The starting design is a 69-residue helical minibinder against group IID secretory phospholipase A2 (isoform X1) from Grammomys surdaster.

Target: MWAAAGWTLSESGGLRLLIGVTATQGGLLNLNKMVNHMTGKKAAFNYWPYGCHCGLGGKGQPKDATDWCCQKHDCCYAHLKTDGCRSLTDNYKYSISQGVIQCSDRGSWCERQLCACDKEVALCLKQNLDSFNKRLRYYWRPHCKGKTPTC

Starting design: NNLSPEEKQEKKEELRAMLIRVKELKDAGKDEEGEKEQLAFYKLMEYYVDRGYVDEDEVLLEQVEILKN

The predicted pose of the binder on its target:
């Protein structure tokens, strides 16, 4: 079902409408581009299939610092979901200049919080690039063991 | 690139079909089979994106659409 109706109009409706045309998918595209920019790696190949908690879903003990970034991001999204936000479809605006991520302060509360979740994981992944382990890419998730951390 | 628009569309549909299979397997409780298909999806997507056969953003949008139901 279309969730494109999740966008809301603002004083700059033209720009919001353009973003709204991609609103059903905008949050994931924003996250992907943000991580690509901050880490210098294509997130689709380096992070979405990484470890036990990066990408969709997650269980077991995080494998390393990079995987912990993703676990915390999962928790951030889960918290927003209990507050009624739609993390995959809510679209926010942001900019990056000289490695600084600036979330727009003009969006809805959910858009602002979603941007904050994504900014936090992008920075966390960048900060842990030194320990990034390419052998954890395409990790076989049934081998994820141990207690799944609580949020 | 070196593929026709029709050939590129075929690659997109192949990736889409894989995503649908992943969802169907996981919905059926076949988690290990679903994970195997999902890993195959990511590897094939990397291969196609690297060669310009598909656009990364378009595939990610398909993924969201399929998972959202």
């Amino acid at each position: 079902m279309w969730a494109a109706a999740g966008w809301t109009l603002s004083e700059s409706g033209g720009l919001r409408l353009l973003i709204g045309v991609t609103a059903t998918q905008g949050g994931l595209l924003n996250l992907n581009k943000m991580v690509n920019h901050m880490t210098g790696k294509k997130a689709a190949f380096n992070y979405w299939p990484y470890g036990c908690h990066c990408g969709l879903g997650g269980k077991g003990q995080p494998k390393d610092a990079t995987d912990w970034c993703c676990q915390k991001h999962d928790c951030c999204y889960a918290h927003l979901k209990t507050d009624g936000c739609r993390s995959l479809t809510d679209n926010y605006k942001y900019s990056i200049s000289q490695g600084v991520i600036q979330c727009s302060d003009r969006g809805s509360w959910c858009e602002r919080q979603l941007c904050a979740c994504d900014k936090e994981v992008a920075l966390c992944l960048k900060q842990n690039l030194d320990s990034f382990n390419k052998r954890l890419r395409y990790y076989w998730r049934p081998h994820c063991k141990g207690k799944t951390p609580t949020c | 690139n070196n593929l026709s628009p029709e050939e590129k569309q075929e690659k997109k549909e192949e990736l889409r079909a894989m995503l649908i299979r992943v969802k169907e397997l996981k919905d059926a409780g076949k988690d290990e089979e679903g994970e195997k298909e999902q890993l195959a999806f990511y590897k094939l997507m990397e291969y196609y994106v690297d060669r310009g056969y598909v656009d990364e953003d378009e595939v990610l949008l398909e993924q969201v659409e399929i998972l959202k139901n």

The binder's second helix lies along the target's aromatic residues F45, W48, Y138 and W140. Its third helix rests leucines and a valine against the target's L28, L29 and N32, while the binder's E56 and D57 form salt bridges with the target's K42 and K33. All structures and binding effects here are computed, not measured, and could be mistaken.

## Step 1: D31H/D50L/K68P

It would seem that D31H/D50L/K68P leaves predicted affinity much higher, and it becomes the working design. In helix 2, L50 lies against the target's F45, which the aspartate only grazed, and leucine plausibly suits that ring better. Neither H31 nor P68 holds a steady contact. The binder shifts, its E56 gaining a hydrogen bond to the target's N36 and its Y42 leaving the target's W48. No single swap can be credited.

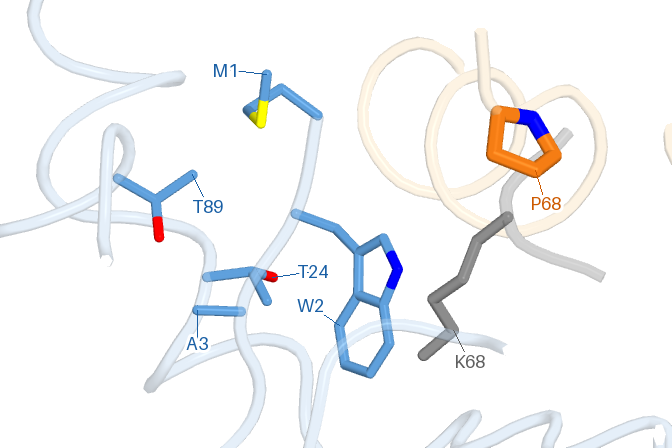
K68P near the target's M1, W2, A3, T24 and T89, with the old side chain gray, the new one orange and target residues blue. Dashes in these pictures mark polar contacts in a single prediction; a bond that most other predictions lack is treated as absent in the text.

## Step 2: E35Q/L39A/L50I

Against the working design, E35Q/L39A/L50I comes out better in the prediction and is carried forward. All three helix 2 positions give up contact: Q35 keeps the target's W140 but loses R141 and P142, A39 only brushes its Y138, and I50 only brushes its F45. However, the binder resettles so that V22 and K26 in helix 1 reach the target's W140, with K26 also meeting P142. The smaller residue at 39 may make room for this, though it is not tested alone.

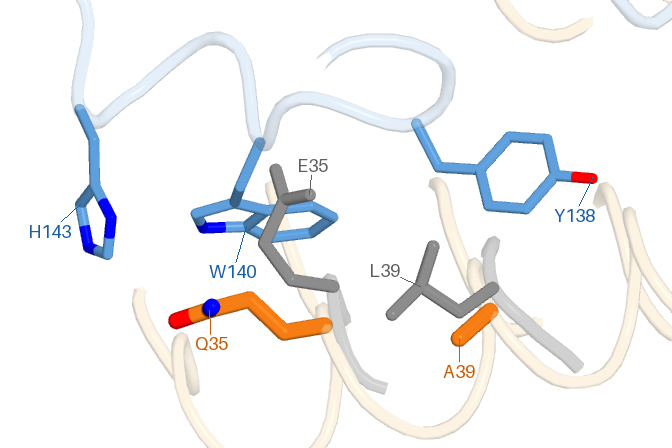
E35Q and L39A beside the target's Y138, W140 and H143, with the old binder overlaid on the new pose.

## Step 3: V22I

Per the model, binding after V22I moves neither up nor down, so valine stays. Both side chains lie against the target's W140 from helix 1, and the extra carbon finds no new partner.

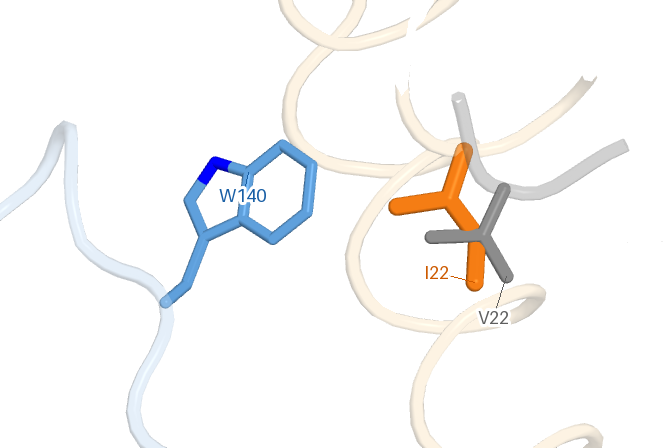
V22I next to the target's W140.

## Step 4: Q35E/V49L/V64E

Q35E/V49L/V64E leaves predicted affinity much lower and is dropped. The binder adopts a different pose, with residue 35 off the target's W140 and residue 49 off its K42 and F45. In helix 3, V64 sat among the target's L28, W48 and L56, whereas E64 pairs with its K59. A charge is probably unwelcome in that hydrophobic patch, although the other swaps may contribute.

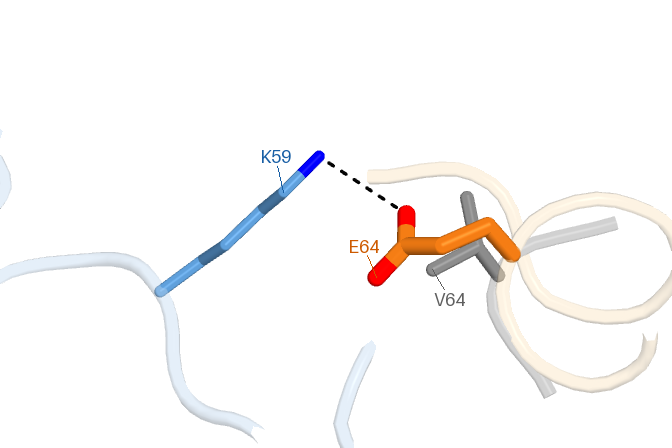
V64E and the target's K59, with the old binder overlaid on the new pose.

## Step 5: E56R

Compared with the working design, E56R is predicted to bind far worse and is not kept. The glutamate in helix 3 hydrogen-bonds to the target's N32 and N36 and forms a salt bridge with its K42. Arginine makes none of these bonds, and the binder shifts, its D57 and L60 losing contacts too. The likely cause is a long, positive side chain facing a lysine.

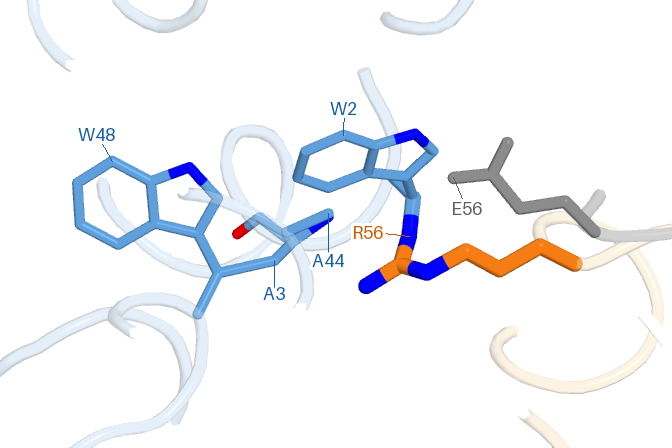
E56R with the target's W2, A3, A44 and W48, the old binder overlaid on the new pose.

## Step 6: E56D

Modelled binding moves upward with E56D, which joins the working design. Aspartate keeps the bonds to the target's N32, N36 and K42, giving up the touch on A44. Together with the arginine result, this suggests the site wants an acid. A shorter, less flexible one may make the same bonds at a lower entropic cost.

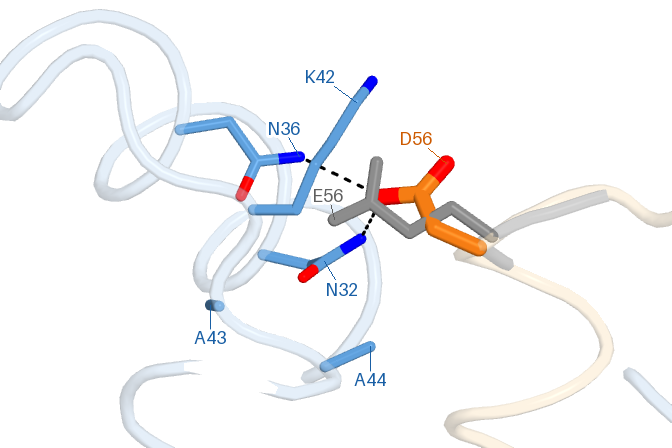
E56D among the target's N32, N36, K42, A43 and A44.

## Step 7: Q35N/E46Y/P68F

Q35N/E46Y/P68F appears to leave predicted affinity far lower, and is discarded. The model cannot place this variant reliably, so its contacts are unknown. In the working design, Q35 touches the target's W140, E46 lies against its F45 and pairs with its R137, and P68 skims its L56. Tyrosine cannot keep that salt bridge, which is one possible cause.

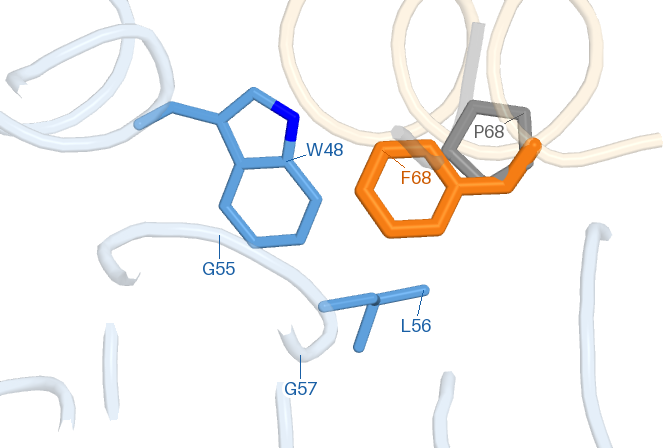
P68F near the target's W48, G55, L56 and G57, with the variant overlaid on the earlier pose.

## Step 8: D57E/E65D/P68E

Set beside the working design, D57E/E65D/P68E is predicted to be worse, so it is left behind. In helix 3, E57 stays against the target's L29 and trades a hydrogen bond to N32 for a salt bridge with K33. D65 loses the glutamate's contact with the target's W7, and E68 settles against its L56. An acid beside leucine may be unhelpful, but the contacts do not clearly explain the decline.

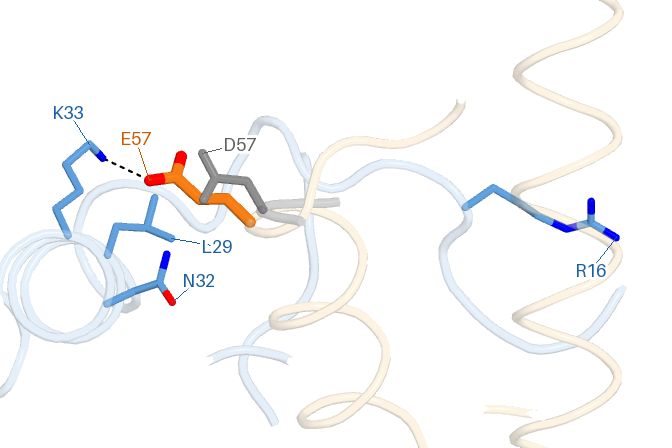
D57E with the target's R16, L29, N32 and K33.

## Step 9: Q38Y

Per the model, Q38Y moves binding neither way, and glutamine stays for now. Q38 in helix 2 touches the target's W140 and hydrogen-bonds to the backbone of its Y138. Tyrosine loses that bond but spreads across the target's P49, Y138, Y139 and W140. The wider ring contact may simply offset the lost bond.

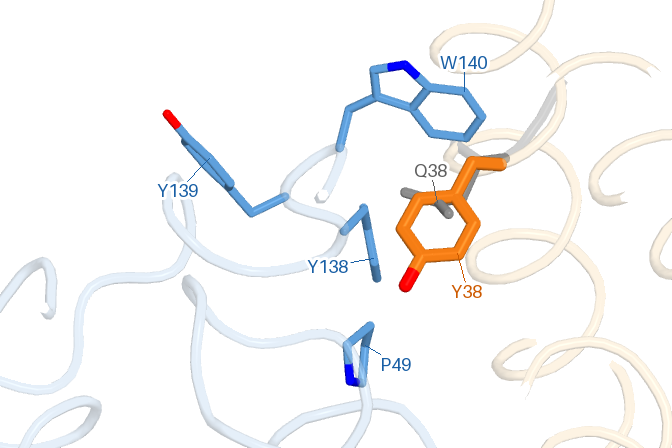
Q38Y among the target's P49, Y138, Y139 and W140.

## Step 10: M45Y/L60I/V64P

M45Y/L60I/V64P leaves expected affinity far lower and is dropped. No dependable pose emerges. The original M45 covered the target's A44 and F45, while L60 and V64 shared its L28 and W48. Proline lacks the backbone NH that a helix needs and could distort helix 3, though the other swaps also alter interface residues.

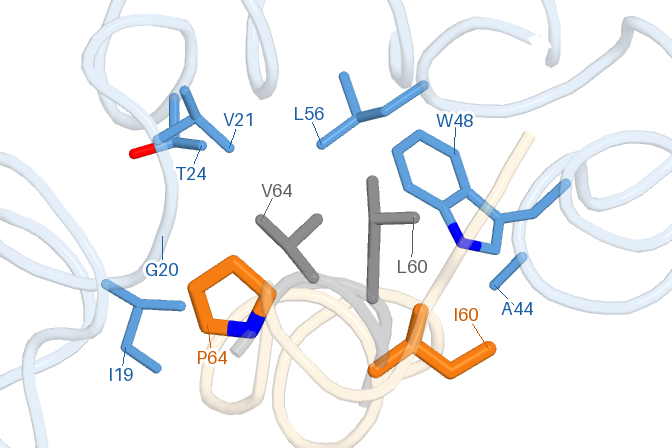
V64P and L60I near the target's I19, G20, V21, T24, A44, W48 and L56, with the variant overlaid on the earlier pose.

## Step 11: K26I/P68I/N69Y

Relative to the working design, K26I/P68I/N69Y is far worse in the prediction and is not adopted. I26 keeps the lysine's contacts with the target's W140 and P142, and in the tail I68 and Y69 gain hold of its L56 and V21. Meanwhile the binder shifts, its Y42 leaving the target's F45 and its D56 losing the bond to the target's N36. Contacts at the tail may come at the expense of central ones.

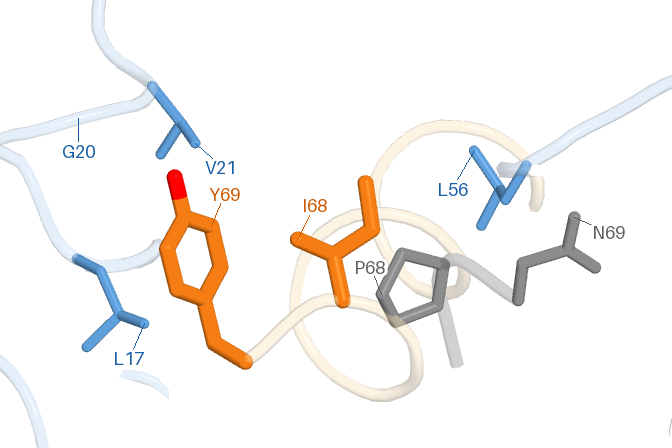
N69Y and P68I near the target's L17, G20, V21 and L56, with the old binder overlaid on the new pose.

## Step 12: Y42F

Modelled binding moves downward after Y42F, so tyrosine stays. This helix 2 ring sits among the target's F45, P49 and Y138. Without the hydroxyl, the pose shifts and the contact with F45 goes. The hydroxyl shows no steady hydrogen bond in the working design, so it may matter through fit.

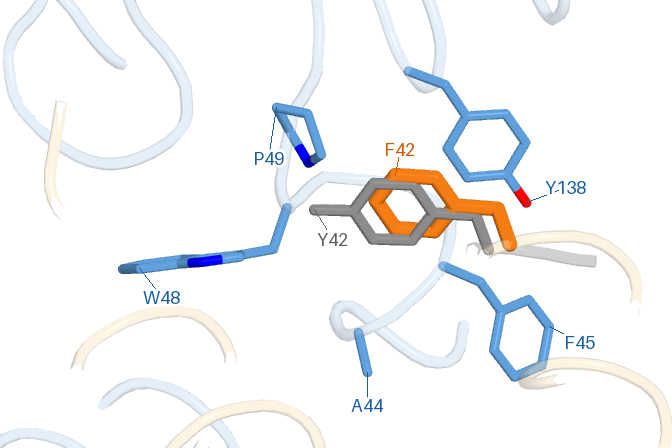
Y42F among the target's A44, F45, W48, P49 and Y138.

## Step 13: H31E/Q35D/Y42F

It would seem that H31E/Q35D/Y42F leaves predicted affinity much lower, and it is set aside. In the working design, H31 now hydrogen-bonds to the target's W140 and touches its P142, while E31 makes no lasting contact. D35 still meets the target's W140, but the binder shifts and its V22 and K26 pull away. F42 again misses the target's F45, this time reaching W48. The drop exceeds that of Y42F alone, suggesting that one or both new acids add harm.

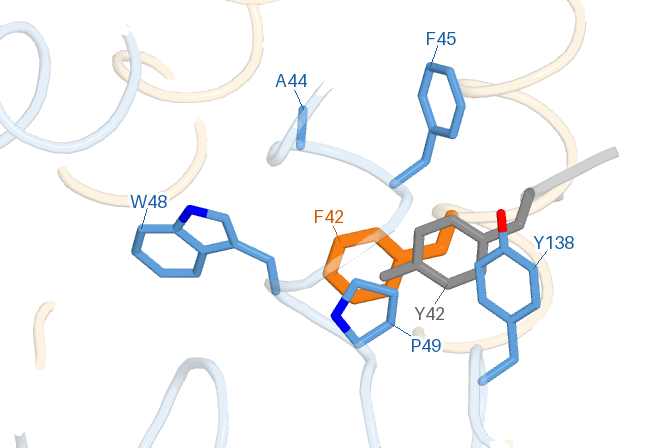
Y42F, as part of this triple swap, with the target's A44, F45, W48, P49 and Y138.

## Step 14: E46Q/D57S/L67A

Against the working design, E46Q/D57S/L67A is predicted to be far worse and is dropped. Q46 stays on the target's F45 and hydrogen-bonds to its Y138, but loses the salt bridge with R137. S57 hardly reaches the target's L29 and N32, and residue 67 is marginal before and after. Removing acids from a surface rich in basic residues is a plausible cause.

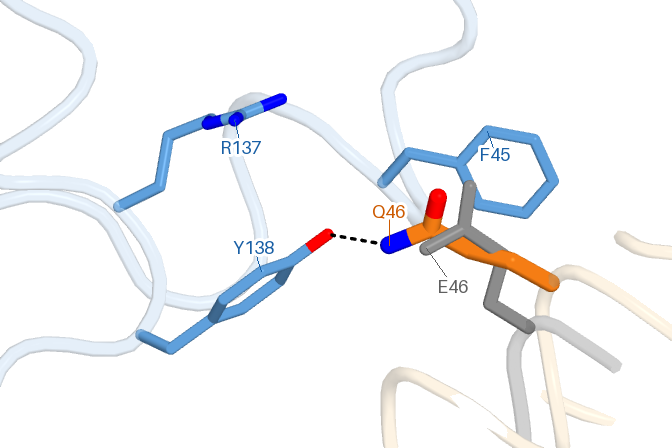
E46Q with the target's F45, R137 and Y138.

## Step 15: E46V

Per the model, binding after E46V moves sharply downward, and glutamate stays. Valine still touches the target's F45 but cannot pair with its R137. The binder shifts, and helix 3 loses contacts with the target's L29, N36 and A44. This single swap suggests that position 46 needs glutamate's charge and reach, consistent with the sets containing tyrosine or glutamine there.

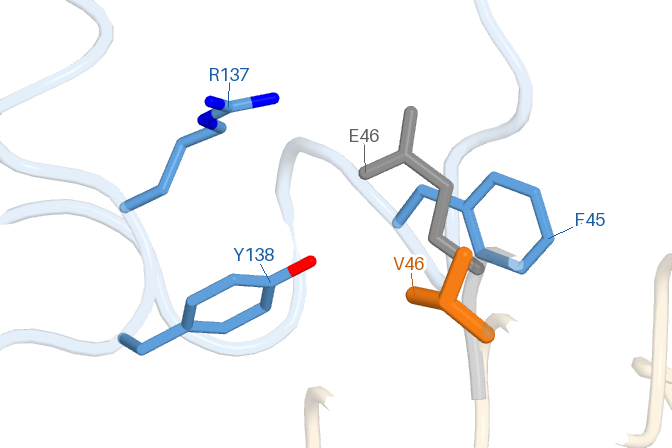
E46V with the target's F45, R137 and Y138.

## Step 16: Q38Y/M45V/D57E/L61I

Q38Y/M45V/D57E/L61I leaves predicted affinity higher and becomes the working design. Y38 again spans the target's P49, Y138, Y139 and W140, and E57 again exchanges the bond to its N32 for a salt bridge with K33. V45 keeps the target's F45 but releases A44, and I61 keeps its Q25 but releases L29. The binder's E46 also gains a hydrogen bond to the target's Y138. Q38Y was neutral alone and D57E appeared in a losing set, so the source of the gain is unresolved.

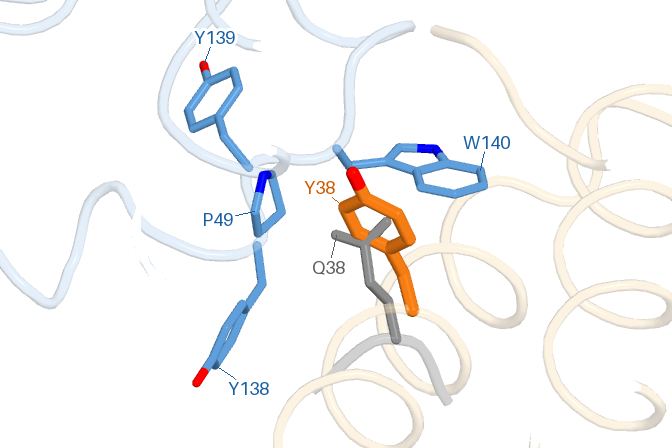
Q38Y, as part of this quadruple swap, with the target's P49, Y138, Y139 and W140.

## Step 17: V45P/E46A/E65M

Compared with the working design, V45P/E46A/E65M is far worse in the prediction and is discarded. The model finds no trustworthy placement. Proline replaces a contact with the target's F45 and probably disrupts helix 2, while alanine cannot make the glutamate's bonds to its R137 and Y138. E65 had no steady contact to lose.

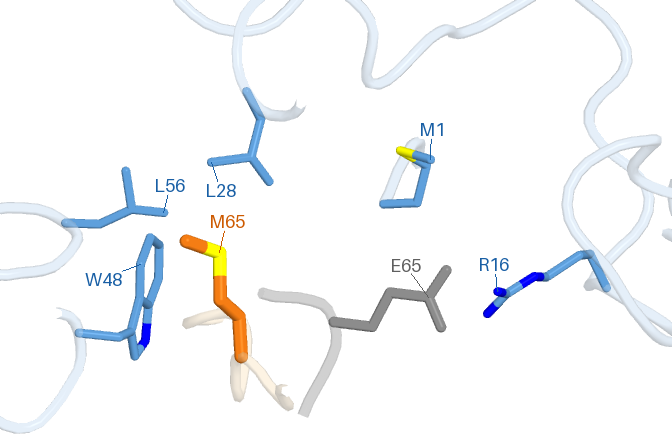
E65M near the target's M1, R16, L28, W48 and L56, with the variant overlaid on the earlier pose.

## The final design and what the target wants

The best design comes from step 16. It is predicted to bind far better than the start, with a confidently modelled interface.

Final design: NNLSPEEKQEKKEELRAMLIRVKELKDAGKHEEGQKEYAAFYKLVEYYVIRGYVDDEEVLIEQVEILPN

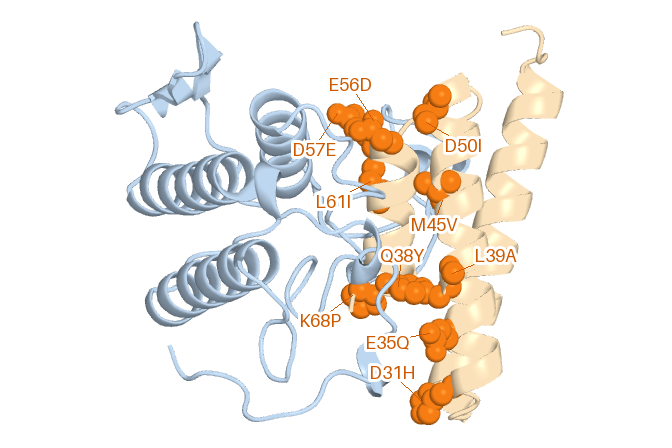
The final complex, with the target pale blue, the binder pale orange and side chains that differ from the start as orange spheres.

The predictions favor acids at binder positions 46 and 56, where single swaps give the clearest evidence. Glutamate at 46 reaches the target's R137 and Y138. Aspartate at 56 is preferred to glutamate beside the target's N32, N36 and K42. The binder's E57 adds a salt bridge to the target's K33, though its benefit is not isolated.

They also favor covering the target's exposed rings and leucines. The binder's V22, K26, H31, Q35 and Y38 surround the target's W140, with a small A39 alongside. Isoleucine at 22 or glutamine at 38 does about as well. Tyrosine is preferred to phenylalanine at binder position 42, joining V45 and V49 on the target's F45. The binder's hydrophobic L60 and V64 cover the target's L28 and W48.

The predictions argue against a positive charge at binder position 56 and against losing the acid at 46. On weaker evidence from combined swaps, they also disfavor acids at 31, 35 and 64, proline within the contacting helices, and bulky hydrophobic residues at the tail.